Reading a nanobody interface with dual specificity protein phosphatase 19

The starting design is a nanobody that rests its three binding loops, CDR1, CDR2 and CDR3, and part of its framework against dual specificity protein phosphatase 19. All structures and binding effects described here are computed, and none is an experimental measurement.

Target sequence: MDVMADVERTRLSEVTHVLNVAYGVSNLLPDQLVYKTLQILDIPDTDITSYLEECSGFIELARQQDGVVLVHCNAGVSRSSSVVIGYLMLREGLTFDDAYSQVKLARPSTRPNPGFYQQLQTYKP

Starting nanobody: QLQLVESGGGLVQAGGSMRLSCAASRNIDLALVGWHRQAPGKQRELVAKIRLERTRYADSVKGRFTISRDNTKNTVYLQMNSLKVEDTAVYYCAALLLSENKRYWGQGTQVTVSS

Backbone model:
């Protein structure tokens, strides 16, 4: 998979592009990776769907350049997973259930906060 | 500015071998470098890519083509073995400089595989 939400460090050597969606996170190795930062708060009232077009645009650009994208947040369970689920729905046409299952299989700790879950479940791309 | 110059193309018999070179005008040690090809009437397709020590190949060339690099020469190679007529195309080198978020292309080299 060319797009992944926070993974174990053994996979980081594959990454060319990083989408940081955590608040206050510094980008490491700026000369070796392509970075984009969107500061998203991990609270249920945050409108996660409002970020999906911009996030998906970065992911698509990276994939068109034959890169591998890491979507990163601090805990790696809510914000980054929600963005990848939303990307799969928006650009790959998956239903929420299929996108969620795919991301959960790749990262079992996936757990969007209840607000993000509900927003993605009703999201109509 | 980064210049990429492909060389090594030409005419080869089916079943033969050929090695393409992509010489860069500056350091590309950290770049994502790829070989693409475009056959007449077809879209340009990725053939192989290399970054650091990792390589990836299109299914159509796995086991026959090998991408490699010599960082002392700022050069990336594509070794093509067991060539088929369907490998006939213009081959392009591309380098994505991650620090600049910019991809550079060479002008291409023709590979023609005759039966």
């Amino acid at each position: 998979m060319d797009v992944m939400a926070d993974v174990e460090r053994t996979r980081l050597s594959e990454v060319t592009h990083v989408l940081n969606v955590a608040y206050g996170v510094s980008n490491l190795l700026p000369d070796q990776l392509v970075y984009k930062t969107l500061q998203i708060l991990d609270i249920p009232d945050t409108d996660i769907t409002s970020y999906l077009e911009e996030c998906s645009g970065f992911i698509e650009l990276a994939r068109q350049q034959d890169g591998v994208v890491l979507v990163h947040c601090n805990a790696g369970v809510s914000r980054s997973s929600s963005v990848v689920i939303g990307y799969l729905m928006l650009r790959e046409g998956l239903t929420f259930d299929d996108a969620y299952s795919q991301v959960k299989l790749a990262r079992p700790s996936t757990r969007p906060n209840p607000g993000f879950y509900q927003q993605l479940q009703t999201y109509k791309p | 500015q980064l210049q990429l110059v492909e060389s090594g193309g030409g005419l080869v018999q089916a079943g033969g071998s050929m090695r393409l070179s992509c010489a860069a005008s500056r350091n590309i040690d950290l770049a994502l470098v790829g070989w693409h090809r475009q056959a007449p009437g077809k879209q340009r397709e990725l053939v192989a890519k290399i970054r650091l020590e990792r390589t990836r190949y299109a299914d159509s060339v796995k086991g026959r083509f090998t991408i490699s690099r010599d960082n002392t020469k700022n050069t990336v190679y594509l070794q093509m073995n067991s060539l088929k007529v369907e490998d006939t195309a213009v081959y392009y080198c591309a380098a994505l400089l991650l620090s600049e978020n910019k991809r550079y292309w060479g002008q291409g080299t023709q590979v023609t595989v005759s039966s």

Residues are numbered sequentially along each chain, not by an antibody scheme. The binder surrounds target D66: L32 and L46 lie against it, H36 hydrogen-bonds to it, K49 bonds to its backbone, and R103 forms a salt bridge with it. In CDR2, R51 hydrogen-bonds to the backbone of target V15 and Q32, and R54 meets target S13 and E14. In CDR3, L96 and R103 touch target Q65, L98 spans target T16, Q32 and V34, and N101 also reaches V34. Each trial mutates the working design, the best binder predicted so far.

Problem 1. What do the neighbouring CDR3 mutations L96F and L97P do?

Solution. The variant is predicted to bind far more weakly. Binder L96 touches target Q65 and L97 has no steady partner, but the mutant cannot be placed reliably. Proline's constrained backbone may distort the loop, though the two effects are not separated.

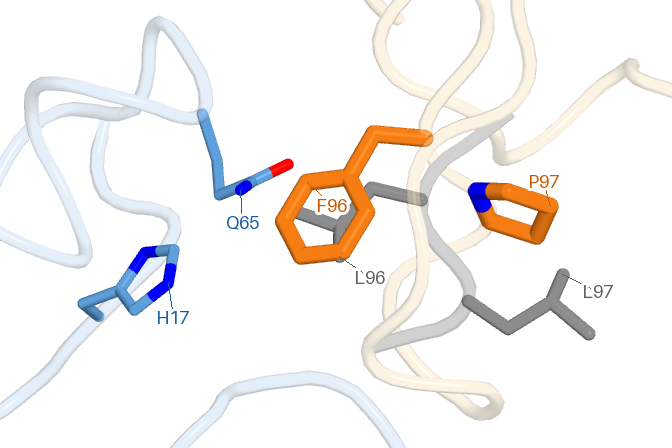
L96F and L97P near target H17 and Q65, with old side chains gray, new ones orange and target residues blue. Throughout, dashed lines are the polar contacts of just the one model drawn; some don't hold up in repeat predictions, and the text doesn't count them.

Problem 2. How does CDR3 respond to L98M and N101W?

Solution. This is a much poorer predicted binder. Both original residues meet target V34, and no dependable arrangement emerges with their replacements. Tryptophan may be too bulky beside that strand, or flexible methionine may fit poorly.

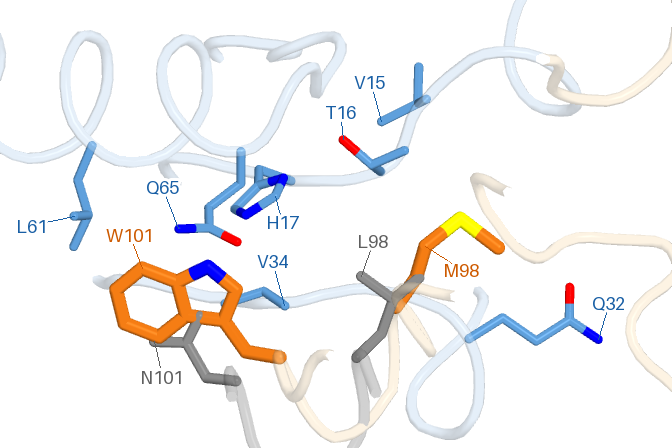
L98M and N101W with target T16, H17, Q32 and V34.

Problem 3. What about L98S and N101L at the same positions?

Solution. The variant is expected to be a much weaker binder, and its placement is uncertain. Serine offers little of the nonpolar surface that binder L98 presents to target T16, Q32 and V34, which may contribute.

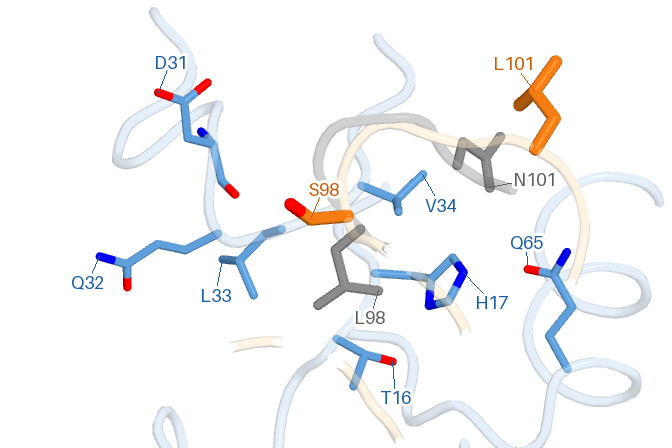
L98S and N101L overlaid on the earlier pose, with target T16, Q32 and V34.

Problem 4. What follows from R54K and R56N in CDR2?

Solution. Predicted binding is about the same, so the starting design stays. Binder K54 keeps contact with target E14 but loses the hydrogen bond to S13, while N56 gives up only a glancing contact with E14. That hydrogen bond appears dispensable here.

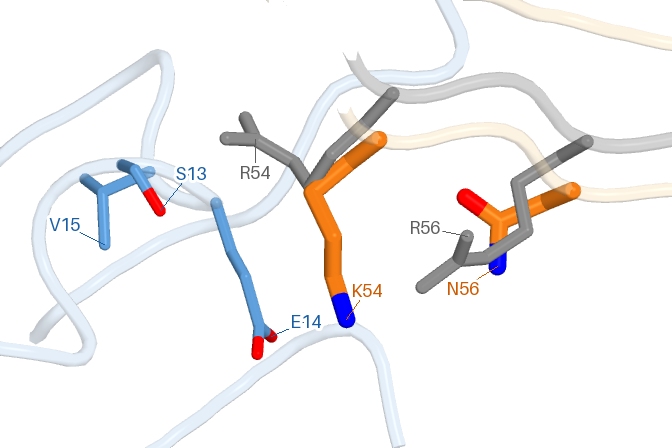
R54K and R56N with target S13, E14 and V15.

Problem 5. How does the design fare with L97I and L98P in CDR3?

Solution. It is predicted to bind more tightly, and both mutations enter the working design. Position 97 still has no steady partner. Binder P98 keeps target Q32 and trades T16 and V34 for L33. Elsewhere, binder L30 gains contact with target D31, and binder R54 forms a salt bridge with target E14. Proline may set a favourable loop shape, although isoleucine could share the credit.

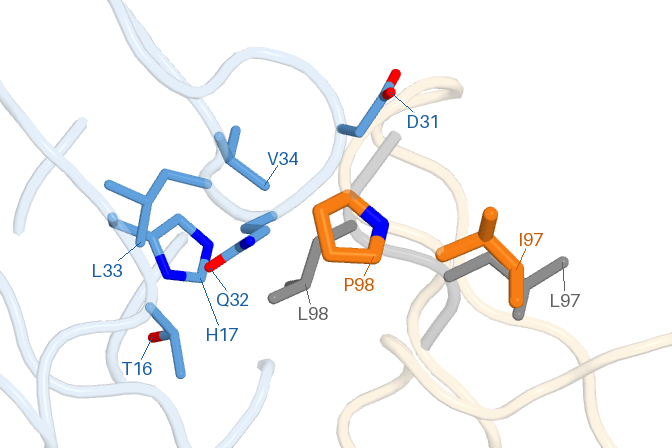
L97I and L98P with target T16, Q32, L33 and V34.

Problem 6. What happens with R51M in CDR2 and L96H in CDR3?

Solution. A far poorer predicted binder results, with no trustworthy placement. Binder R51 touches target T16 and hydrogen-bonds to the Q32 backbone, a bond that methionine's side chain cannot donate. Histidine also brings a polar ring to where leucine meets target Q65.

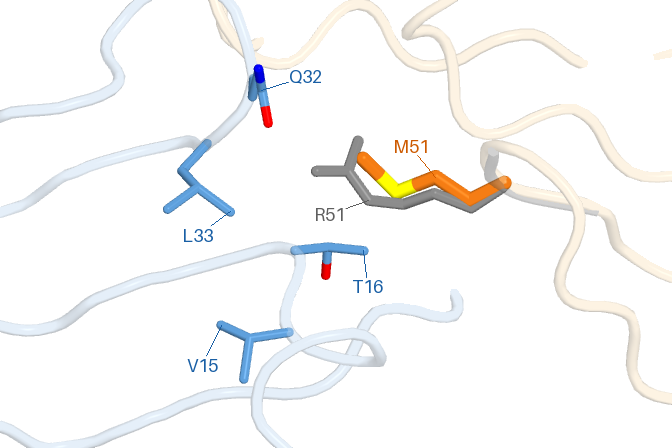
R51M overlaid on the earlier pose, with target V15, T16, Q32 and L33.

Problem 7. What is the effect of P98N and R103L in CDR3?

Solution. The nanobody is predicted to bind much more weakly, and its new contacts are unclear. Leucine cannot reproduce binder R103's salt bridge to target D66 or its hydrogen bonds to the Q64 and Q65 backbone. Asparagine also removes the proline ring that rests on target Q32 and L33.

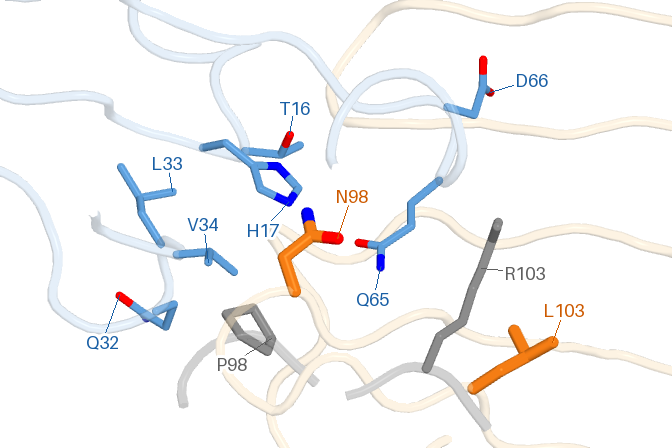
P98N and R103L with target Q32, L33, Q65 and D66.

Problem 8. What comes of D29S in CDR1 and L96F in CDR3?

Solution. This variant is expected to be a stronger binder and becomes the working design. Position 29 has no steady target contact before or after. Binder F96 keeps target Q65 and also reaches the strand residues H17 and V34, suggesting that the broad ring covers surface leucine misses. Binder R51 gains contact with target E14 and binder R103 gains a hydrogen bond to target Q65, while binder R54 loses its bond to target S13.

Neither mutation is isolated. Still, the phenylalanine fits here, which casts suspicion on L97P in trial 1, although the surrounding loop has since changed.

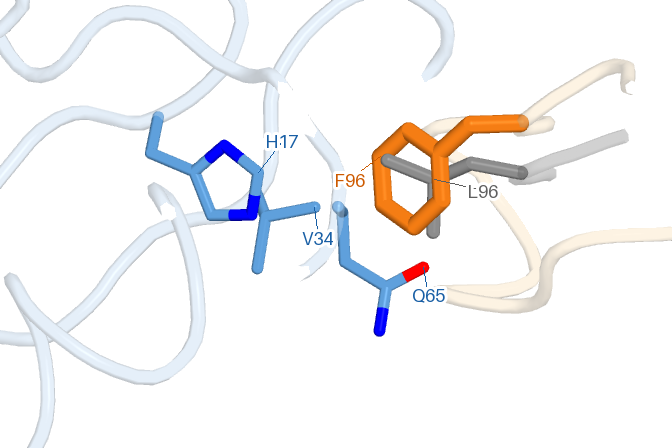
L96F with target H17, V34 and Q65.

Problem 9. How do L30I in CDR1 and F96L in CDR3 affect the design?

Solution. It is a poorer predicted binder. Binder I30 keeps target Q32 but loses D31, and binder L96 keeps target Q65 but loses H17 and V34. Binder R103's added bond to target Q65 also disappears. Reduced coverage at either position could be responsible.

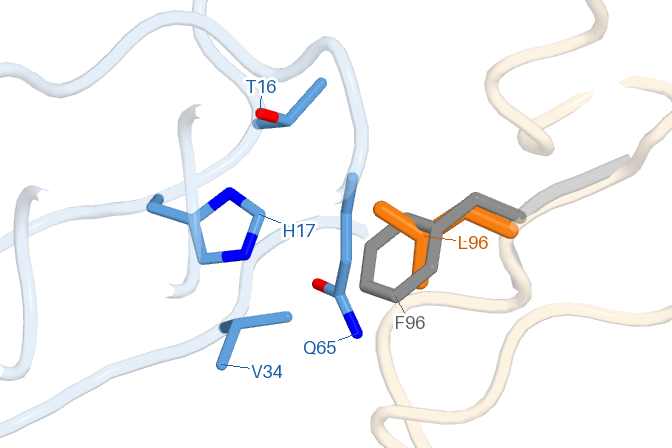
F96L with target T16, H17, V34 and Q65.

Problem 10. What do L32F in CDR1 and N101D in CDR3 bring?

Solution. The mutant is predicted to bind far more weakly and finds no convincing position. Binder L32 fits against target T16 and D66, where a ring might crowd the polar network. Aspartate would also put a charge where neutral binder N101 meets nonpolar target V34.

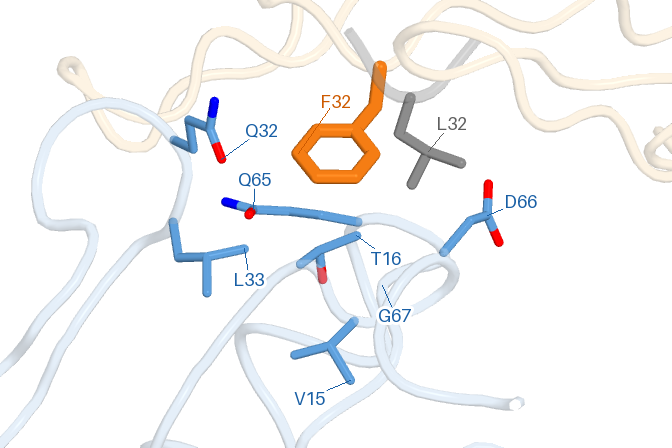
L32F with target T16, Q65, D66 and G67.

Problem 11. What results from R54L in CDR2 and R103T in CDR3?

Solution. This is expected to be a much weaker binder. Binder L54 still touches target S13 and E14, but loses arginine's salt bridge to E14 and hydrogen bond to the T10 backbone. Binder T103 only grazes target Q65, giving up the bonds to Q64, Q65 and D66. Binder L30 also loses target D31. Simple contact seems a poor substitute for these polar interactions.

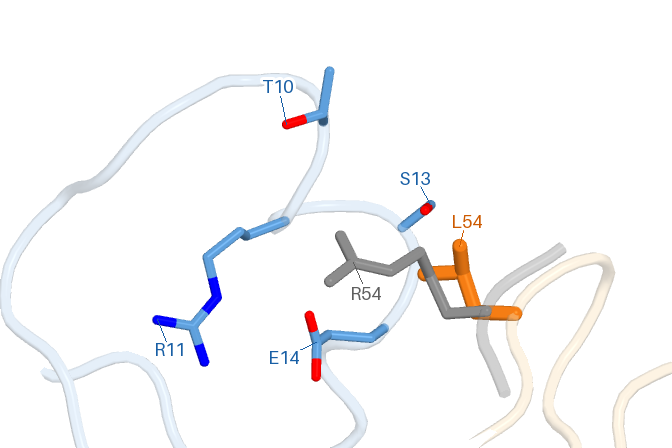
R54L with target T10, R11, S13 and E14.

Problem 12. How does CDR3 take S99N and N101Q?

Solution. The variant is predicted to bind more weakly. Binder position 99 still touches target D31, and position 101 still touches target V34, so the contacts do not explain the decline.

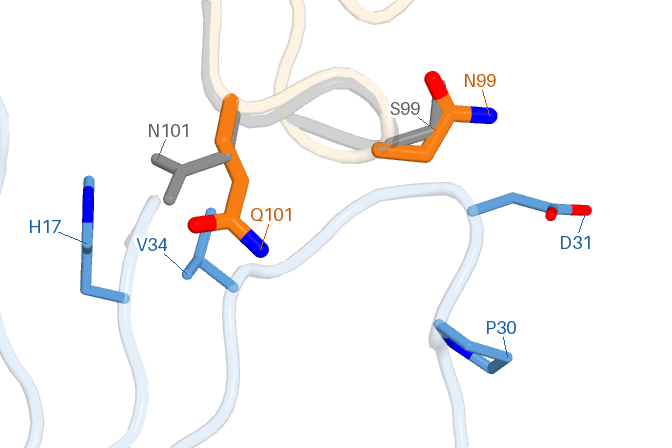
S99N and N101Q with target H17, P30, D31 and V34.

Problem 13. What if L30E in CDR1 accompanies P98L in CDR3?

Solution. The result is a much poorer predicted binder. Binder E30 loses target D31 and only brushes Q32, perhaps because the acidic side chains repel. Binder L98 adds target T16 and V34 to proline's contacts, yet binder L32, R51 and L52 lose contact with target T16, E14 and S13, respectively. Binder K49 gains contact with target D66. Wider contact at one position need not improve the whole interface.

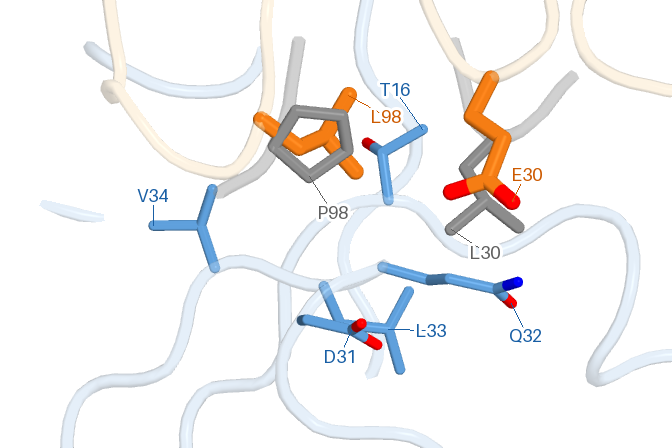
P98L and L30E with target T16, D31, Q32, L33 and V34.

Problem 14. Where do L30H in CDR1 and F96L in CDR3 lead?

Solution. The design is expected to be a weaker binder. As in trial 9, binder position 30 loses target D31, and position 96 loses target H17 and V34. Binder R51's contact with target E14 and binder R103's added bond to target Q65 also go. Binder R56 no longer sits near the like-charged target R11, but any relief seems insufficient.

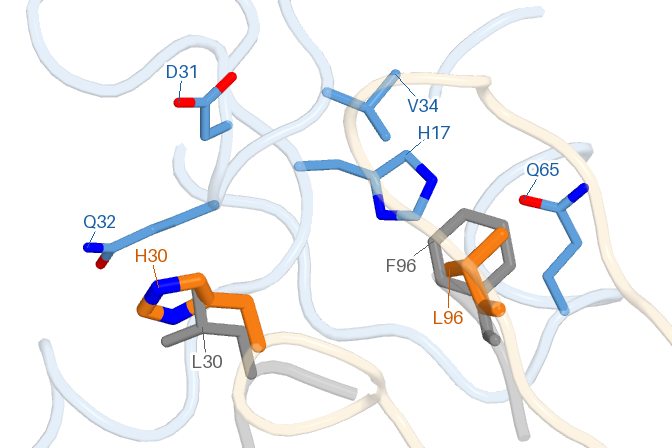
F96L and L30H with target H17, D31, Q32, V34 and Q65.

Problem 15. How does L32F in CDR1 combine with R103L in CDR3?

Solution. The nanobody is predicted to bind much more weakly, with no reliable bound arrangement. Both original residues meet target D66, so added bulk at 32 and lost charge at 103 may disturb the same region.

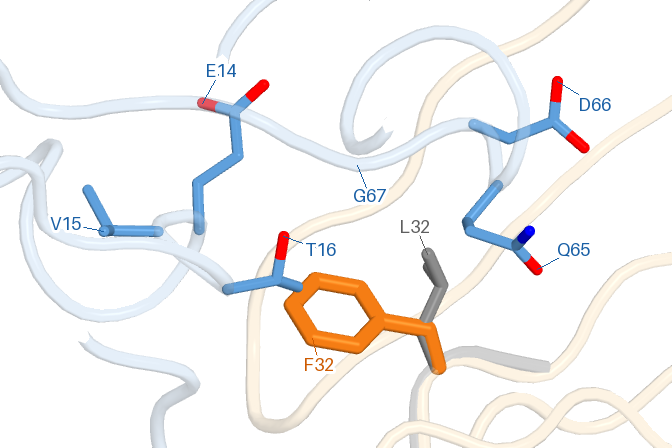
L32F overlaid on the earlier pose, with target T16, Q65, D66 and G67.

Problem 16. What do K49F and R51K do in CDR2?

Solution. They give a far poorer predicted binder whose position is unresolved. Phenylalanine cannot replace binder K49's hydrogen bond to the target D66 backbone. Lysine preserves the charge at 51, but may not bridge the backbone of target V15 and Q32 as arginine's forked tip can.

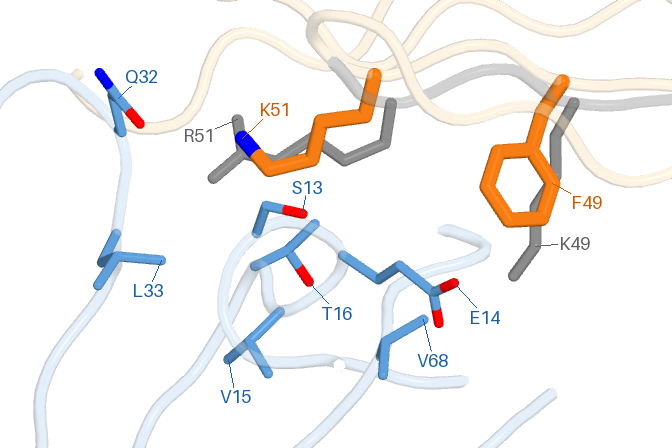
R51K and K49F with target E14, V15, T16, Q32 and V68.

Problem 17. What happens with L30T in CDR1 and F96T in CDR3?

Solution. This variant is expected to be a far weaker binder, and its contacts cannot be assigned. Small, polar threonine probably covers too little, whether of target D31 and Q32 from position 30 or of target H17, V34 and Q65 from position 96.

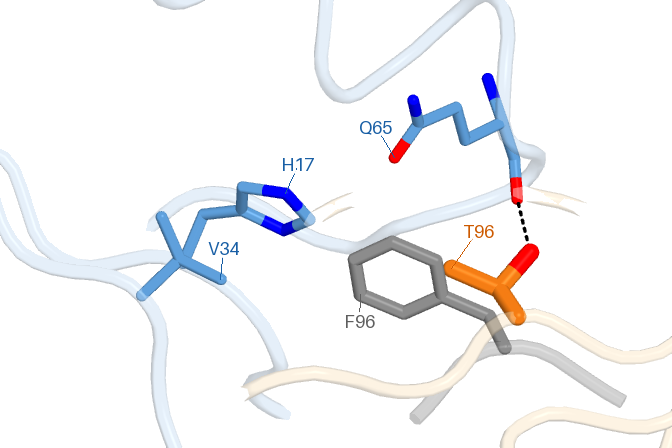
F96T with target H17, V34 and Q65.

Problem 18. How do K49N in CDR2 and R103Y in CDR3 fare?

Solution. The mutant is predicted to bind far more weakly and has no clear placement. Both new side chains can form hydrogen bonds, but neither is positive. The loss of charge or reach around target D66 is a plausible cause.

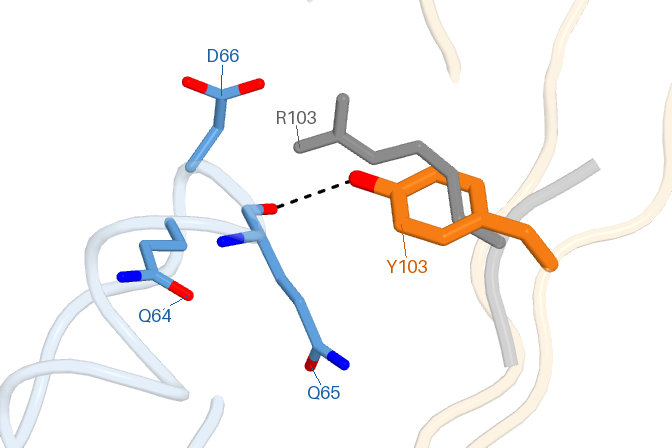
R103Y with target Q64, Q65 and D66.

Problem 19. What follows from L32D in CDR1 and K49V in CDR2?

Solution. This is a much poorer predicted binder, and its bound geometry is uncertain. Aspartate puts a negative charge where leucine meets target T16 and acidic D66, while valine removes the amine that bonds to the D66 backbone. Either could undermine the site.

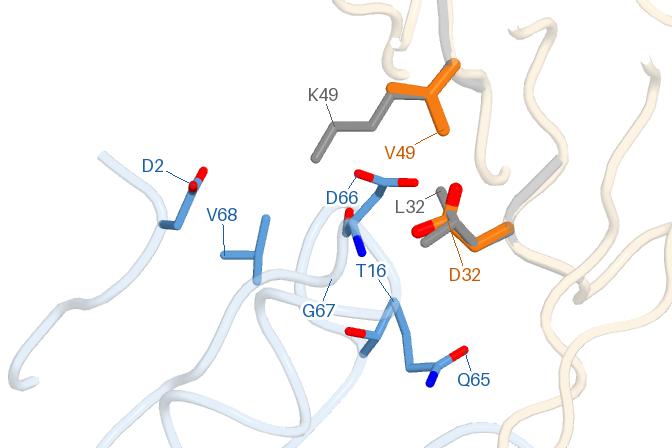
L32D and K49V overlaid on the earlier pose, with target T16, Q65, D66 and G67.

The best design overall is the working design from trial 8, carrying D29S, L96F, L97I and L98P. It is predicted to bind much more tightly than the start, with moderate confidence in the modelled interface.

Final nanobody: QLQLVESGGGLVQAGGSMRLSCAASRNISLALVGWHRQAPGKQRELVAKIRLERTRYADSVKGRFTISRDNTKNTVYLQMNSLKVEDTAVYYCAAFIPSENKRYWGQGTQVTVSS

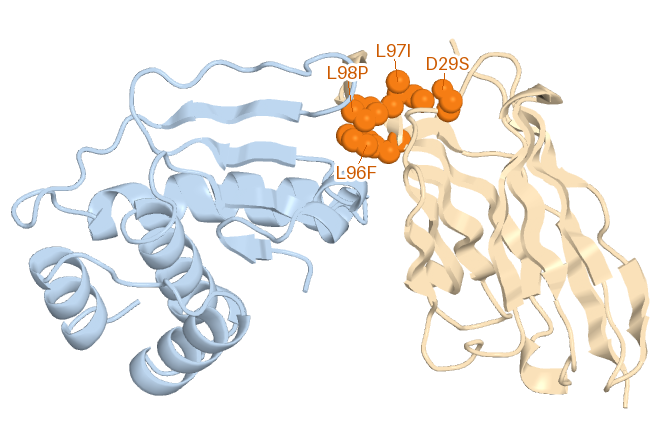
The whole final complex, with the target pale blue, the binder pale orange and side chains that differ from the start as orange spheres.

Because the mutations come in pairs, preferences at single positions remain inferences. Around target D66, the predictions favour positive hydrogen-bond donors at binder K49 and R103, with leucine at 32. Framework H36 and L46 also meet D66 but are untested. Arginine at binder 51 suits the backbone of target V15 and Q32, while lysine at 54 with asparagine at 56 is tolerated in the starting design.

The predictions also favour binder F96 across target H17, V34 and Q65, binder I97 with P98 beside target Q32 and L33, and binder L30 against target D31 and Q32, with small, neutral S99 and N101 retained in CDR3. They argue against acidic residues at binder 30 or 32, an aromatic ring at 32, smaller side chains at 96, proline at 97, and removal of the positive groups facing target D66.